The binder covers a largely helical surface of a bacterial type-4 uracil-DNA glycosylase, where nonpolar side chains lie among charged residues and adjoining loops. This enzyme removes uracil from DNA. The structures here are computed rather than measured, so every effect on binding should be read as a prediction.

Target sequence: MSPIAAQAARCTACVLAETRTNVVFGSGSARSGIVFIGEAPGANEDAQGLPFVGRSGQLLDRLLAETGIARGDVYICNVVKCRPPGNRDPRPEEAVTCAPFLRAQLETLKPRVLCALGLHATRWLLPGKEPMAKLRGRVLEYRAIPTIATYHPAAILRSPGLKANALADLKRARALAEDVAAHEAGGGRH

Starting minibinder sequence: QDYEDDYDFMMIMYNALWDGDFPPAWEAVKKMLKKDDLSEEEQEKRMRAFLKVFRAWMKIYKALQ

Computed backbone of the complex, before any changes:
């Protein structure tokens, strides 16, 4: 990961490099087999060079704790590694241009489960027009990796009633990662 | 409006580049451009976008080797 992260830190492939303070490549580990994928860094993330460290990140920490998932045991990153100015959504070209870094992360980490945070991140992985309410609660598939979509923590901050469903989605991601690990252990012995 | 069209085009390009070598990705983009009955100006715009992204991908992949 370090060589790939070093390349990302020097990247000038899209216009976001002109306005970012720091590249936000990702943090944590895939020890649990779970990789979380958000959309893009915000202001606090840009300033610190770390994903999900603002108010949304603090809520994510609480959701992880409530579901028995240690933050250090999951890997957290975004589709786009550089902050869009004004916290706008990344443009399609920016997201596609940045994708080689996400591909390299997935190839290196070999996650058992992906957890997409929010509709925009989900749609970058899985094309479609379905709302989050229809996407969550299902086991989706991205590039042969089981994928759980859930609400972005920022949406939960605005609408606290979404929290119960987000907790259920995280519990499902944890259980799925454990199931995949159990199958790998059985198959790997033979 | 324009975002939805750009998104669909970029997802086709993204998947083609992710899954294949450049010739298969290039052929997929060419087929999409013909299928959509786009004006010459729109075709050129999308071709320039593809080439820009492709050059960025190649630069990133070269650096990762």
């Amino acid at each position: 990961m370090s060589p790939i992260a070093a390349q990302a830190a020097r990247c000038t492939a899209c216009v976001l490099a002109e306005t970012r303070t720091n590249v936000v490549f990702g943090s944590g580990s895939a020890r649990s087999g779970i990789v979380f994928i958000g959309e893009a860094p915000g202001a606090n993330e840009d300033a610190q060079g770390l994903p999900f460290v603002g108010r949304s990140g603090q809520l994510l920490d609480r959701l992880l704790a409530e579901t028995g998932i240690a933050r250090g045991d999951v890997y957290i990153c975004n589709v786009v590694k550089c902050r869009p100015p004004g916290n706008r959504d990344p443009r399609p070209e920016e997201a596609v241009t940045c994708a080689p870094f996400l591909r390299a992360q997935l190839e290196t980490l070999k996650p058992r489960v992906l957890c997409a945070l929010g509709l925009h991140a989900t749609r970058w992985l899985l094309p479609g027009k379905e709302p989050m309410a229809k996407l969550r609660g299902r086991v989706l598939e991205y590039r042969a990796i089981p994928t759980i979509a859930t609400y972005h923590p920022a949406a939960i901050l605005r609408s606290p009633g979404l929290k119960a469903n987000a907790l259920a989605d995280l519990k499902r991601a944890r259980a799925l990662a454990e199931d995949v690990a159990a199958h790998e252990a059985g198959g790997g012995r033979h | 409006q324009d975002y939805e069209d750009d998104y669909d085009f970029m997802m086709i390009m993204y998947n083609a580049l992710w899954d294949g070598d450049f010739p298969p990705a290039w052929e997929a983009v060419k087929k999409m451009l013909k299928k959509d009955d786009l004006s010459e100006e729109e075709q050129e715009k999308r071709m320039r976008a593809f080439l820009k992204v492709f050059r960025a991908w190649m630069k990133i992949y070269k650096a990762l080797q």

The binder has 65 residues, so any higher number belongs to the target, and target residues with lower numbers are identified as such. At the start, binder helix 1 runs from Pro92 and Trp124 toward Arg103 and Arg143, while helix 3 lies across Pro100 and reaches the target's Ile4 and Gln7. Each variant is built on and compared with the baseline, meaning the best design so far.

The first variant combines E4Q, F50Y and W57M, and is predicted to be strongly affinity-enhancing. Trp57 hydrogen-bonds to the Val96 backbone and rests on Ala99 and Pro100, whereas Met57 lies against Val96, Thr97 and Pro100. Gln4 gives up a salt bridge to Lys129, and position 50 has no lasting target contact in either form. Flexible methionine may settle onto this patch more easily than a rigid indole, but the three effects cannot be separated. All three mutations enter the baseline.

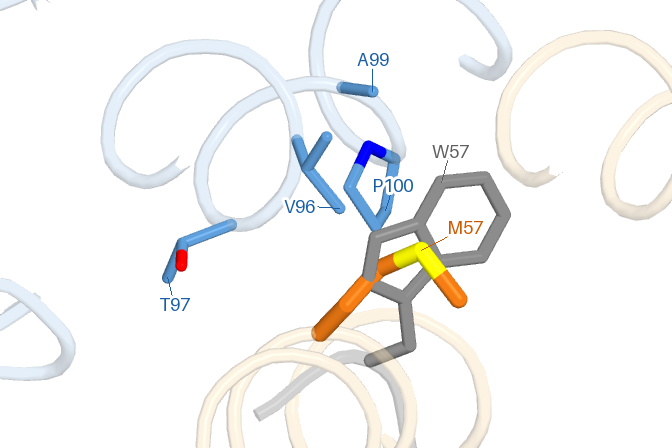
W57M beside target Val96, Thr97, Ala99 and Pro100, with the old side chain gray, the new one orange and target residues blue. Dashes in these pictures mark polar contacts in a single prediction; the text follows the consensus of the predictions, so the two can differ.

In terms of predicted binding, M11L with Y14M is an improvement over the baseline. Leu11 keeps methionine's contact with Pro127. Tyr14, which in the baseline only grazes Trp124, Tyr142 and Arg143, gives way to a methionine that sits on Ala99. Trading a loosely held ring for a nonpolar contact plausibly helps, although either mutation could be responsible. Both are carried forward.

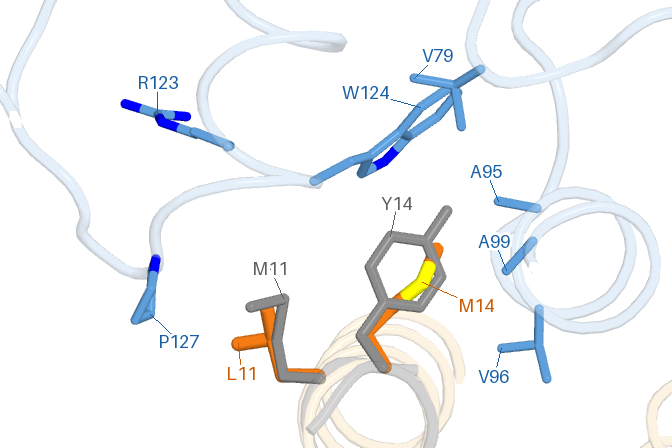
Y14M and M11L near target Val96, Ala99, Trp124 and Pro127.

The variant carrying M10L, M14L and L64S is expected to associate with the target less readily than the baseline. Leu10 exchanges Pro92 for Ala95, and Leu14 meets Trp124 instead of Ala99. Leu64 fits against the target's Ile4, Gln7, Pro100 and Phe101, but small, polar Ser64 merely brushes the first two. Uncovering that mostly nonpolar patch is a likely cost, and the baseline stands.

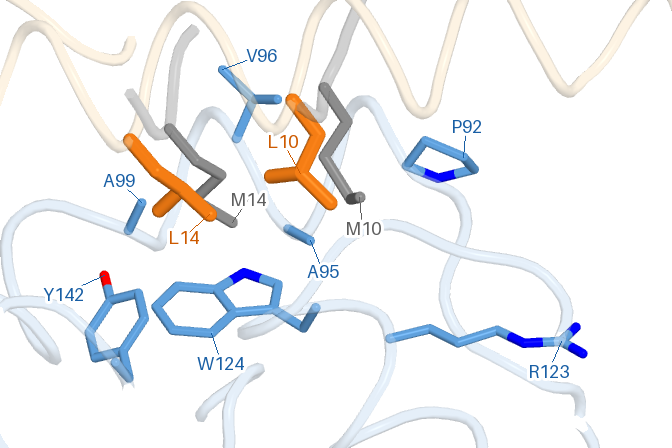
M10L and M14L among target Pro92, Ala95, Val96, Ala99 and Trp124.

Together, L11T, M13Y and D19L are modelled as affinity-reducing. Thr11 still touches Pro127 and Tyr13 still touches Val96, but Leu19 cannot make the salt bridge that Asp19 forms with Arg143. Tyr7 also loses its hold on Arg123. Removing the arginine's charged partner may explain part of the decline, and the set is dropped.

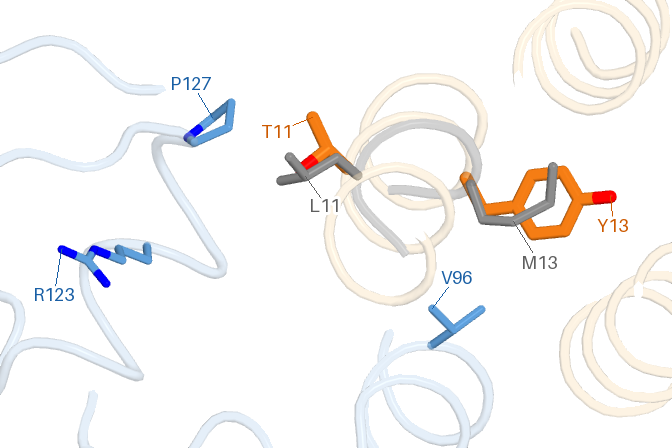
L11T and M13Y with target Val96, Arg123 and Pro127.

For computed binding, D6P is neither a gain nor a loss. Proline keeps the Pro92 contact and removes a negative charge close to Glu93, while Tyr3 leaves Pro92 and Tyr7 leaves Arg123. Relief of repulsion may offset those losses, or none of these interactions may matter much. Asp6 stays.

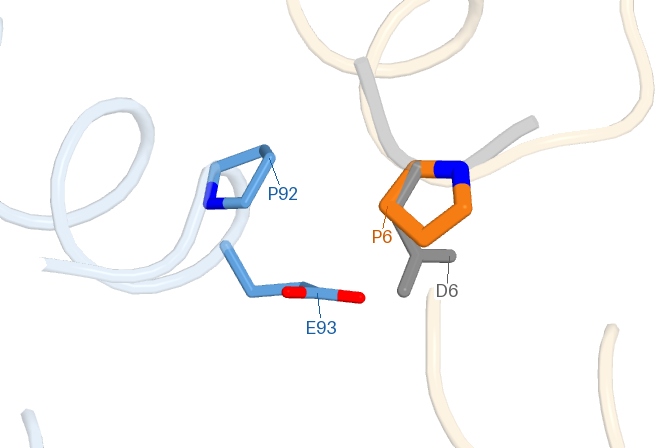
D6P next to target Pro92 and Glu93.

With D6N, L11H and M57G, the binder is predicted to engage the target less readily. Asn6 retains Pro92 without the like charge near Glu93, and His11 adds a hydrogen bond to the Arg123 backbone and contact with Leu126. Gly57, however, has no side chain to cover Val96 and Pro100 as methionine does. That lost packing may outweigh the additions, and none of the three is kept.

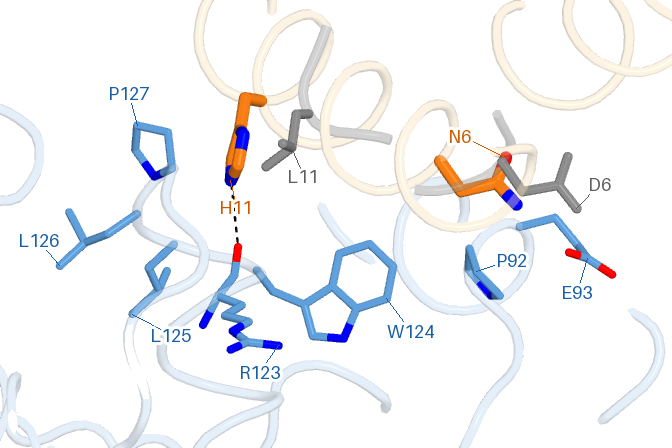
L11H and D6N with target Pro92, Glu93, Arg123, Leu126 and Pro127.

The prediction for Y7H, V53D and A56Y is a large reduction in affinity. His7 rests on Trp124 and lacks tyrosine's hydrogen bond to the Arg123 backbone, while Tyr56 makes fuller contact with the target's Ala13. Asp53 loses valine's contact with Val96 and places a carboxylate against Glu93. Repulsion between those acids is one plausible contributor. The baseline is unchanged.

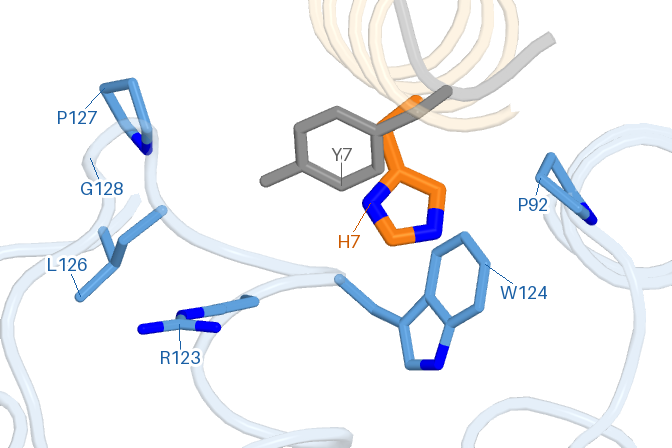
Y7H near target Pro92, Arg123, Trp124 and Pro127.

In modelled binding, Y3R with L11H comes out level with the baseline. Arg3 finds no stable partner after Tyr3's contact with Pro92 is removed. His11 keeps Pro127, adds Leu126 and hydrogen-bonds to the Arg123 backbone, while Tyr7 loses its own bond to that backbone. This looks like an even exchange, and the pair is not adopted here.

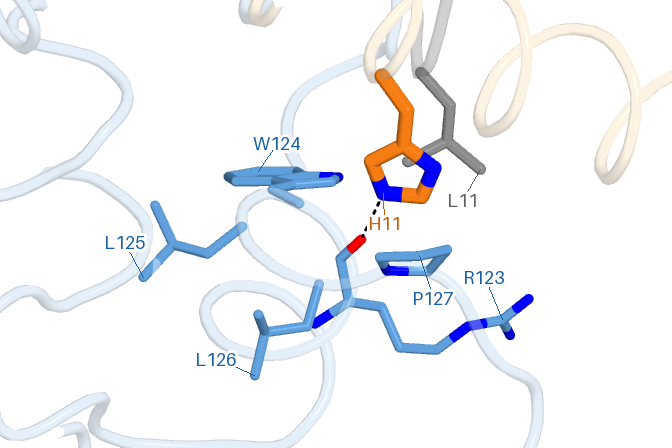
L11H along the target stretch from Arg123 to Pro127.

A binder bearing L17N, W18S and Y61W is expected to associate far less readily than the baseline. Leu17 covers Ala99, Pro100 and Arg103, whereas Asn17 only skims Arg143. Trp18 spans Arg103, Leu106, Tyr142 and Arg143, of which Ser18 keeps just Arg103. Trp61 holds Pro100 but lets go of Arg103. Arginine has a nonpolar stem that neighbors can pack against, and stripping so much cover from around Arg103 probably hurts. The variant is discarded.

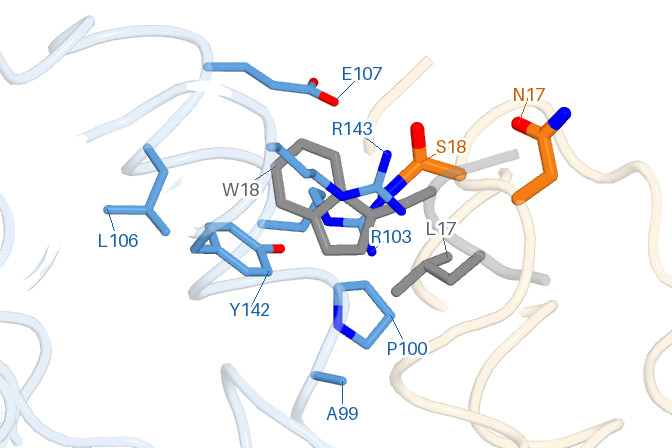
W18S and L17N facing target Ala99, Pro100, Arg103, Leu106, Tyr142 and Arg143.

The combination of Y3W, F9L and A56M is computed to be strongly affinity-reducing. Trp3 stays on Pro92, but Leu9 loses phenylalanine's contact with Val96. Met56 presses on the target's Ala13, Thr97 and Phe101, where alanine makes almost no contact, and the whole binder shifts. Added bulk may be displacing the helices, a reminder that new contacts need not mean a better fit. The baseline holds.

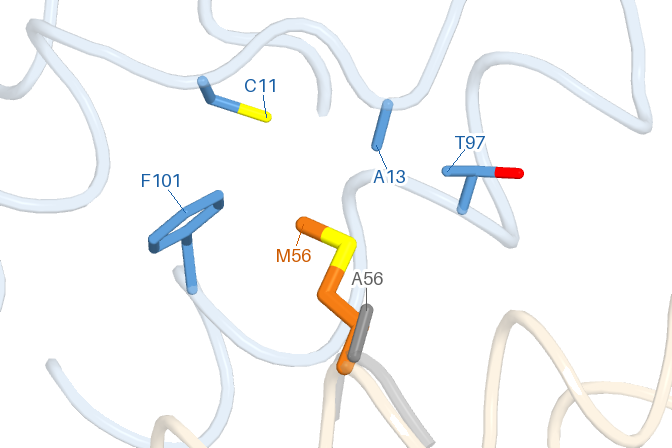
A56M near target Cys11, Ala13, Thr97 and Phe101, with the old binder laid onto the new pose.

As far as predicted binding goes, Y3L with M10L is a step backward. Leu3 no longer reaches Pro92, and Leu10 keeps Pro92 and Val96 but loses Trp124. Because losing the Tyr3 contact is tolerated in the Y3R and L11H pair, suspicion falls on position 10, where shorter, branched leucine may fit less well than methionine. Neither mutation is retained.

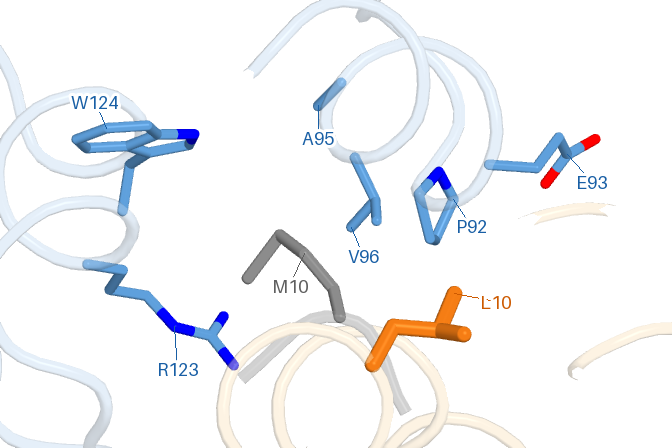
M10L among target Pro92, Ala95, Val96 and Trp124.

The target is expected to accept the Y3F, Y61F and Q65R variant much less readily than the baseline. Phe3 touches Glu93 as well as Pro92. Phe61 scarcely reaches Pro100, whereas Tyr61 lies against both Pro100 and Arg103, and Arg65 loses glutamine's faint contact with Arg103. The binder also moves on the target. Loosening the end of helix 3 may contribute, though the movement makes blame hard to assign. These mutations are set aside.

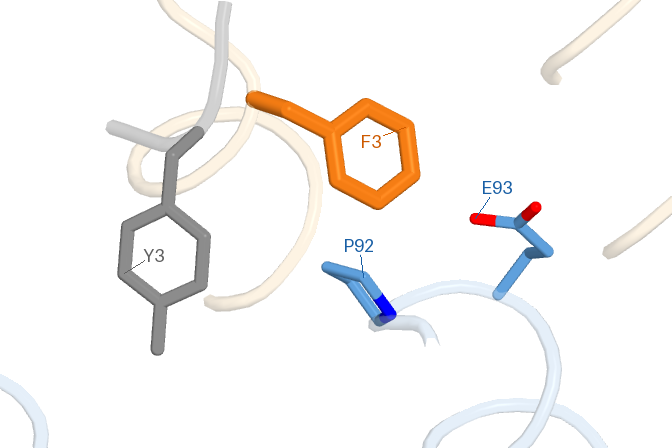
Y3F beside target Pro92 and Glu93, with the old binder superimposed on the new pose.

Y3W, D6I and W18Q are jointly predicted to lower affinity sharply. Trp3 spreads from Pro92 to Pro90, Arg91 and His120, and Ile6 meets Pro92, Glu93 and Val96. Gln18 replaces tryptophan's broad packing with hydrogen bonds to Arg103 and Arg143. Meanwhile Met13 leaves Val96 and Leu17 leaves Ala99, so gains at the start of helix 1 may come at the expense of packing farther along. The baseline remains.

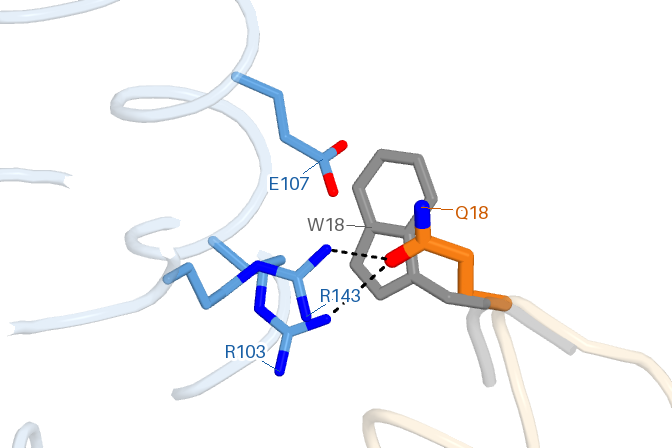
W18Q with target Arg103, Glu107 and Arg143, the old binder overlaid on the new pose.

In terms of computed binding, the set Y3R, M10F and L11H improves on the baseline. Met10 contacts Pro92, Val96 and Trp124, while Phe10 nestles among Val79, Ala95, Val96, Ala99 and Trp124. His11 hydrogen-bonds to the backbones of Arg123 and Trp124, Tyr7 switches its hydrogen bond to His120, and Arg3 has no stable partner. Since Y3R and L11H together are neutral, the comparison points to M10F, at least in their company. Its ring probably fills this hydrophobic pocket more completely. All three join the baseline.

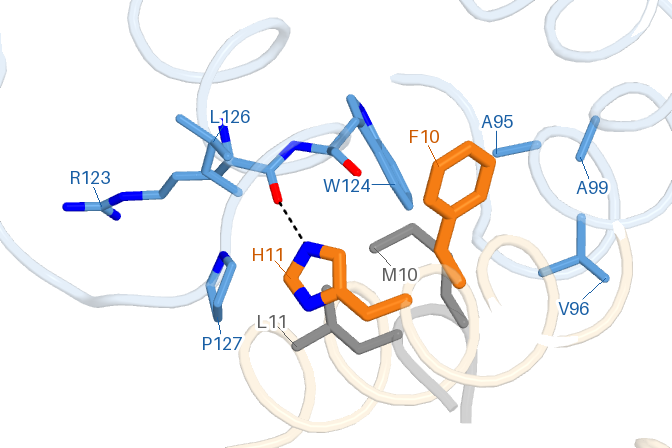
M10F and L11H against target Ala95, Val96, Ala99, Arg123, Trp124 and Pro127.

The variant with D6V, V53E and Q65N is modelled as associating less readily than this baseline. Val6 keeps Pro92 and adds Trp124, and position 65 remains at the fringe of Arg103. Glu53 loses Val96 and sits against Glu93, just as Asp53 does. The recurrence suggests charge repulsion, although neither acid is tested alone. Nothing is carried forward.

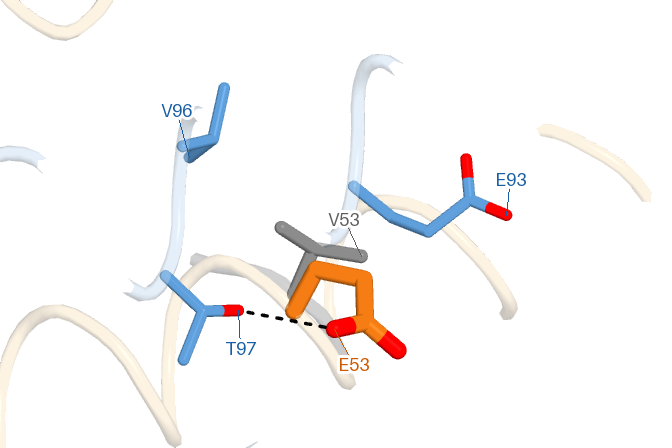
V53E beside target Glu93, Val96 and Thr97.

On its own, L64W is predicted to be affinity-reducing. Tryptophan keeps the target's Ile4 and reaches Ala104, but gives up the target's Gln7, Pro100 and Phe101. The indole seems too large for the niche that leucine occupies, much as serine seems too small. Leu64 stays.

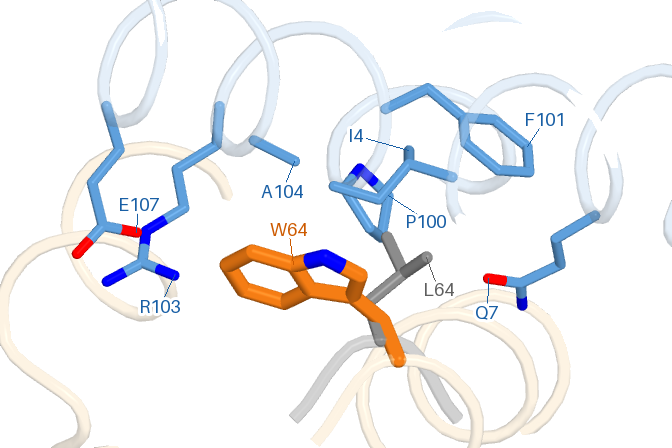
L64W among target Ile4, Gln7, Pro100, Phe101 and Ala104.

For predicted binding, V53G is a step forward from the baseline. Valine rests on Glu93 and Val96, which glycine hardly reaches. Elsewhere, Phe9 and Tyr50 gain contact with Pro92, while Tyr61 loses Pro100. The local contacts do not explain the gain, and glycine usually destabilizes a helix, but removing the side chain may let the binder settle closer around Pro92. Gly53 enters the baseline.

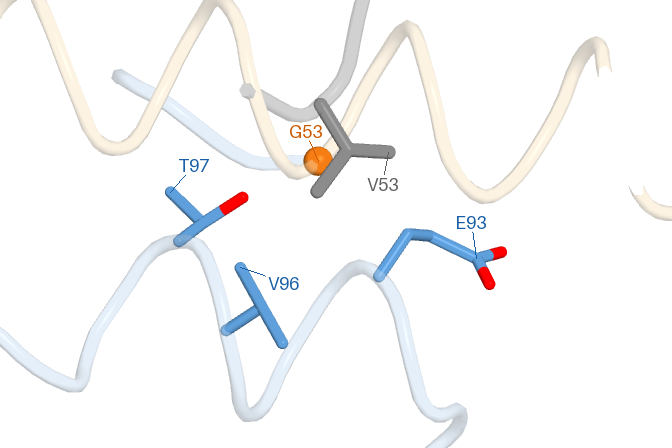
V53G opposite target Glu93, Val96 and Thr97.

The W18D variant is expected to associate about as readily as the baseline. Tryptophan lies against Arg103, Leu106, Glu107 and Arg143 and hydrogen-bonds to Tyr142, whereas aspartate forms salt bridges with both arginines. Charge pairing apparently compensates for the lost packing, an option that uncharged serine and glutamine lack. Trp18 is retained.

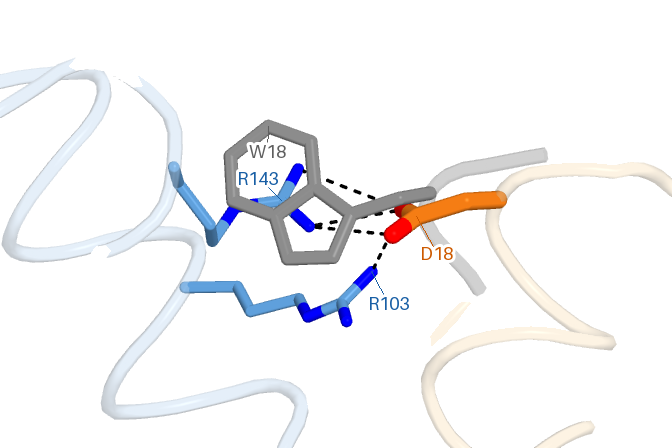
W18D with target Arg103 and Arg143, the old binder laid onto the new pose.

The best design overall is therefore the V53G variant, which also carries Y3R, E4Q, M10F, M11H, Y14M, F50Y and W57M relative to the start. It is predicted to bind far better than the starting design, and its interface is modelled with confidence.

Final sequence: QDRQDDYDFFHIMMNALWDGDFPPAWEAVKKMLKKDDLSEEEQEKRMRAYLKGFRAMMKIYKALQ

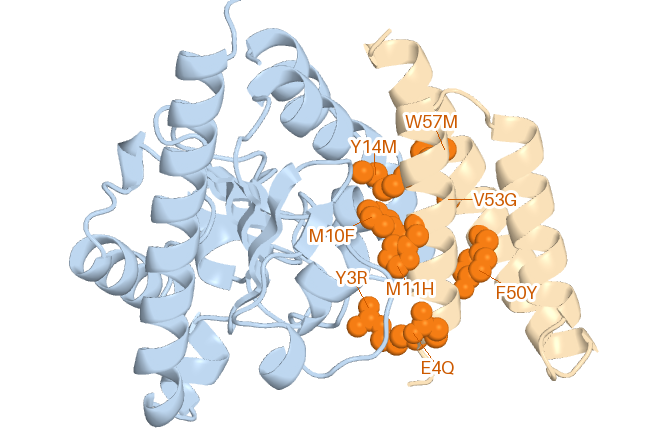
The whole final complex, with the target pale blue, the binder pale orange and side chains that differ from the start as orange spheres.

The predictions favor a binder that covers the target's nonpolar center with closely fitting side chains. On helix 1, that means phenylalanine rather than methionine or leucine at position 10, in the pocket beside Val96 and Trp124. Phe9, Met13, Met14 and Leu17 extend the cover from Pro92 to Arg103. On helix 3, Met57, Ile60 and Leu64 surround Pro100, with medium-sized leucine preferred at 64 and glycine preferred to valine at 53. The evidence is most direct for positions 10, 53 and 64, since the others change only in groups or not at all.

Around that center, the favored design supplies polar partners: Tyr7 for His120, His11 for the backbone of Arg123 and Trp124, and Asn15 and Asp19 for Arg143. Position 18 can meet Arg103 and Arg143 with either a broad aromatic ring or a negative charge. Arg3 pairs with the target's Glu39 and Asp89 in the final model, but lacks these contacts in earlier ones, so its value is uncertain. The predictions disfavor tryptophan at 64 and, less certainly, acids at 53 next to Glu93, bulky residues at 56, replacement of Tyr61, and small or polar residues that leave the surface beneath 17, 57 and 64 uncovered.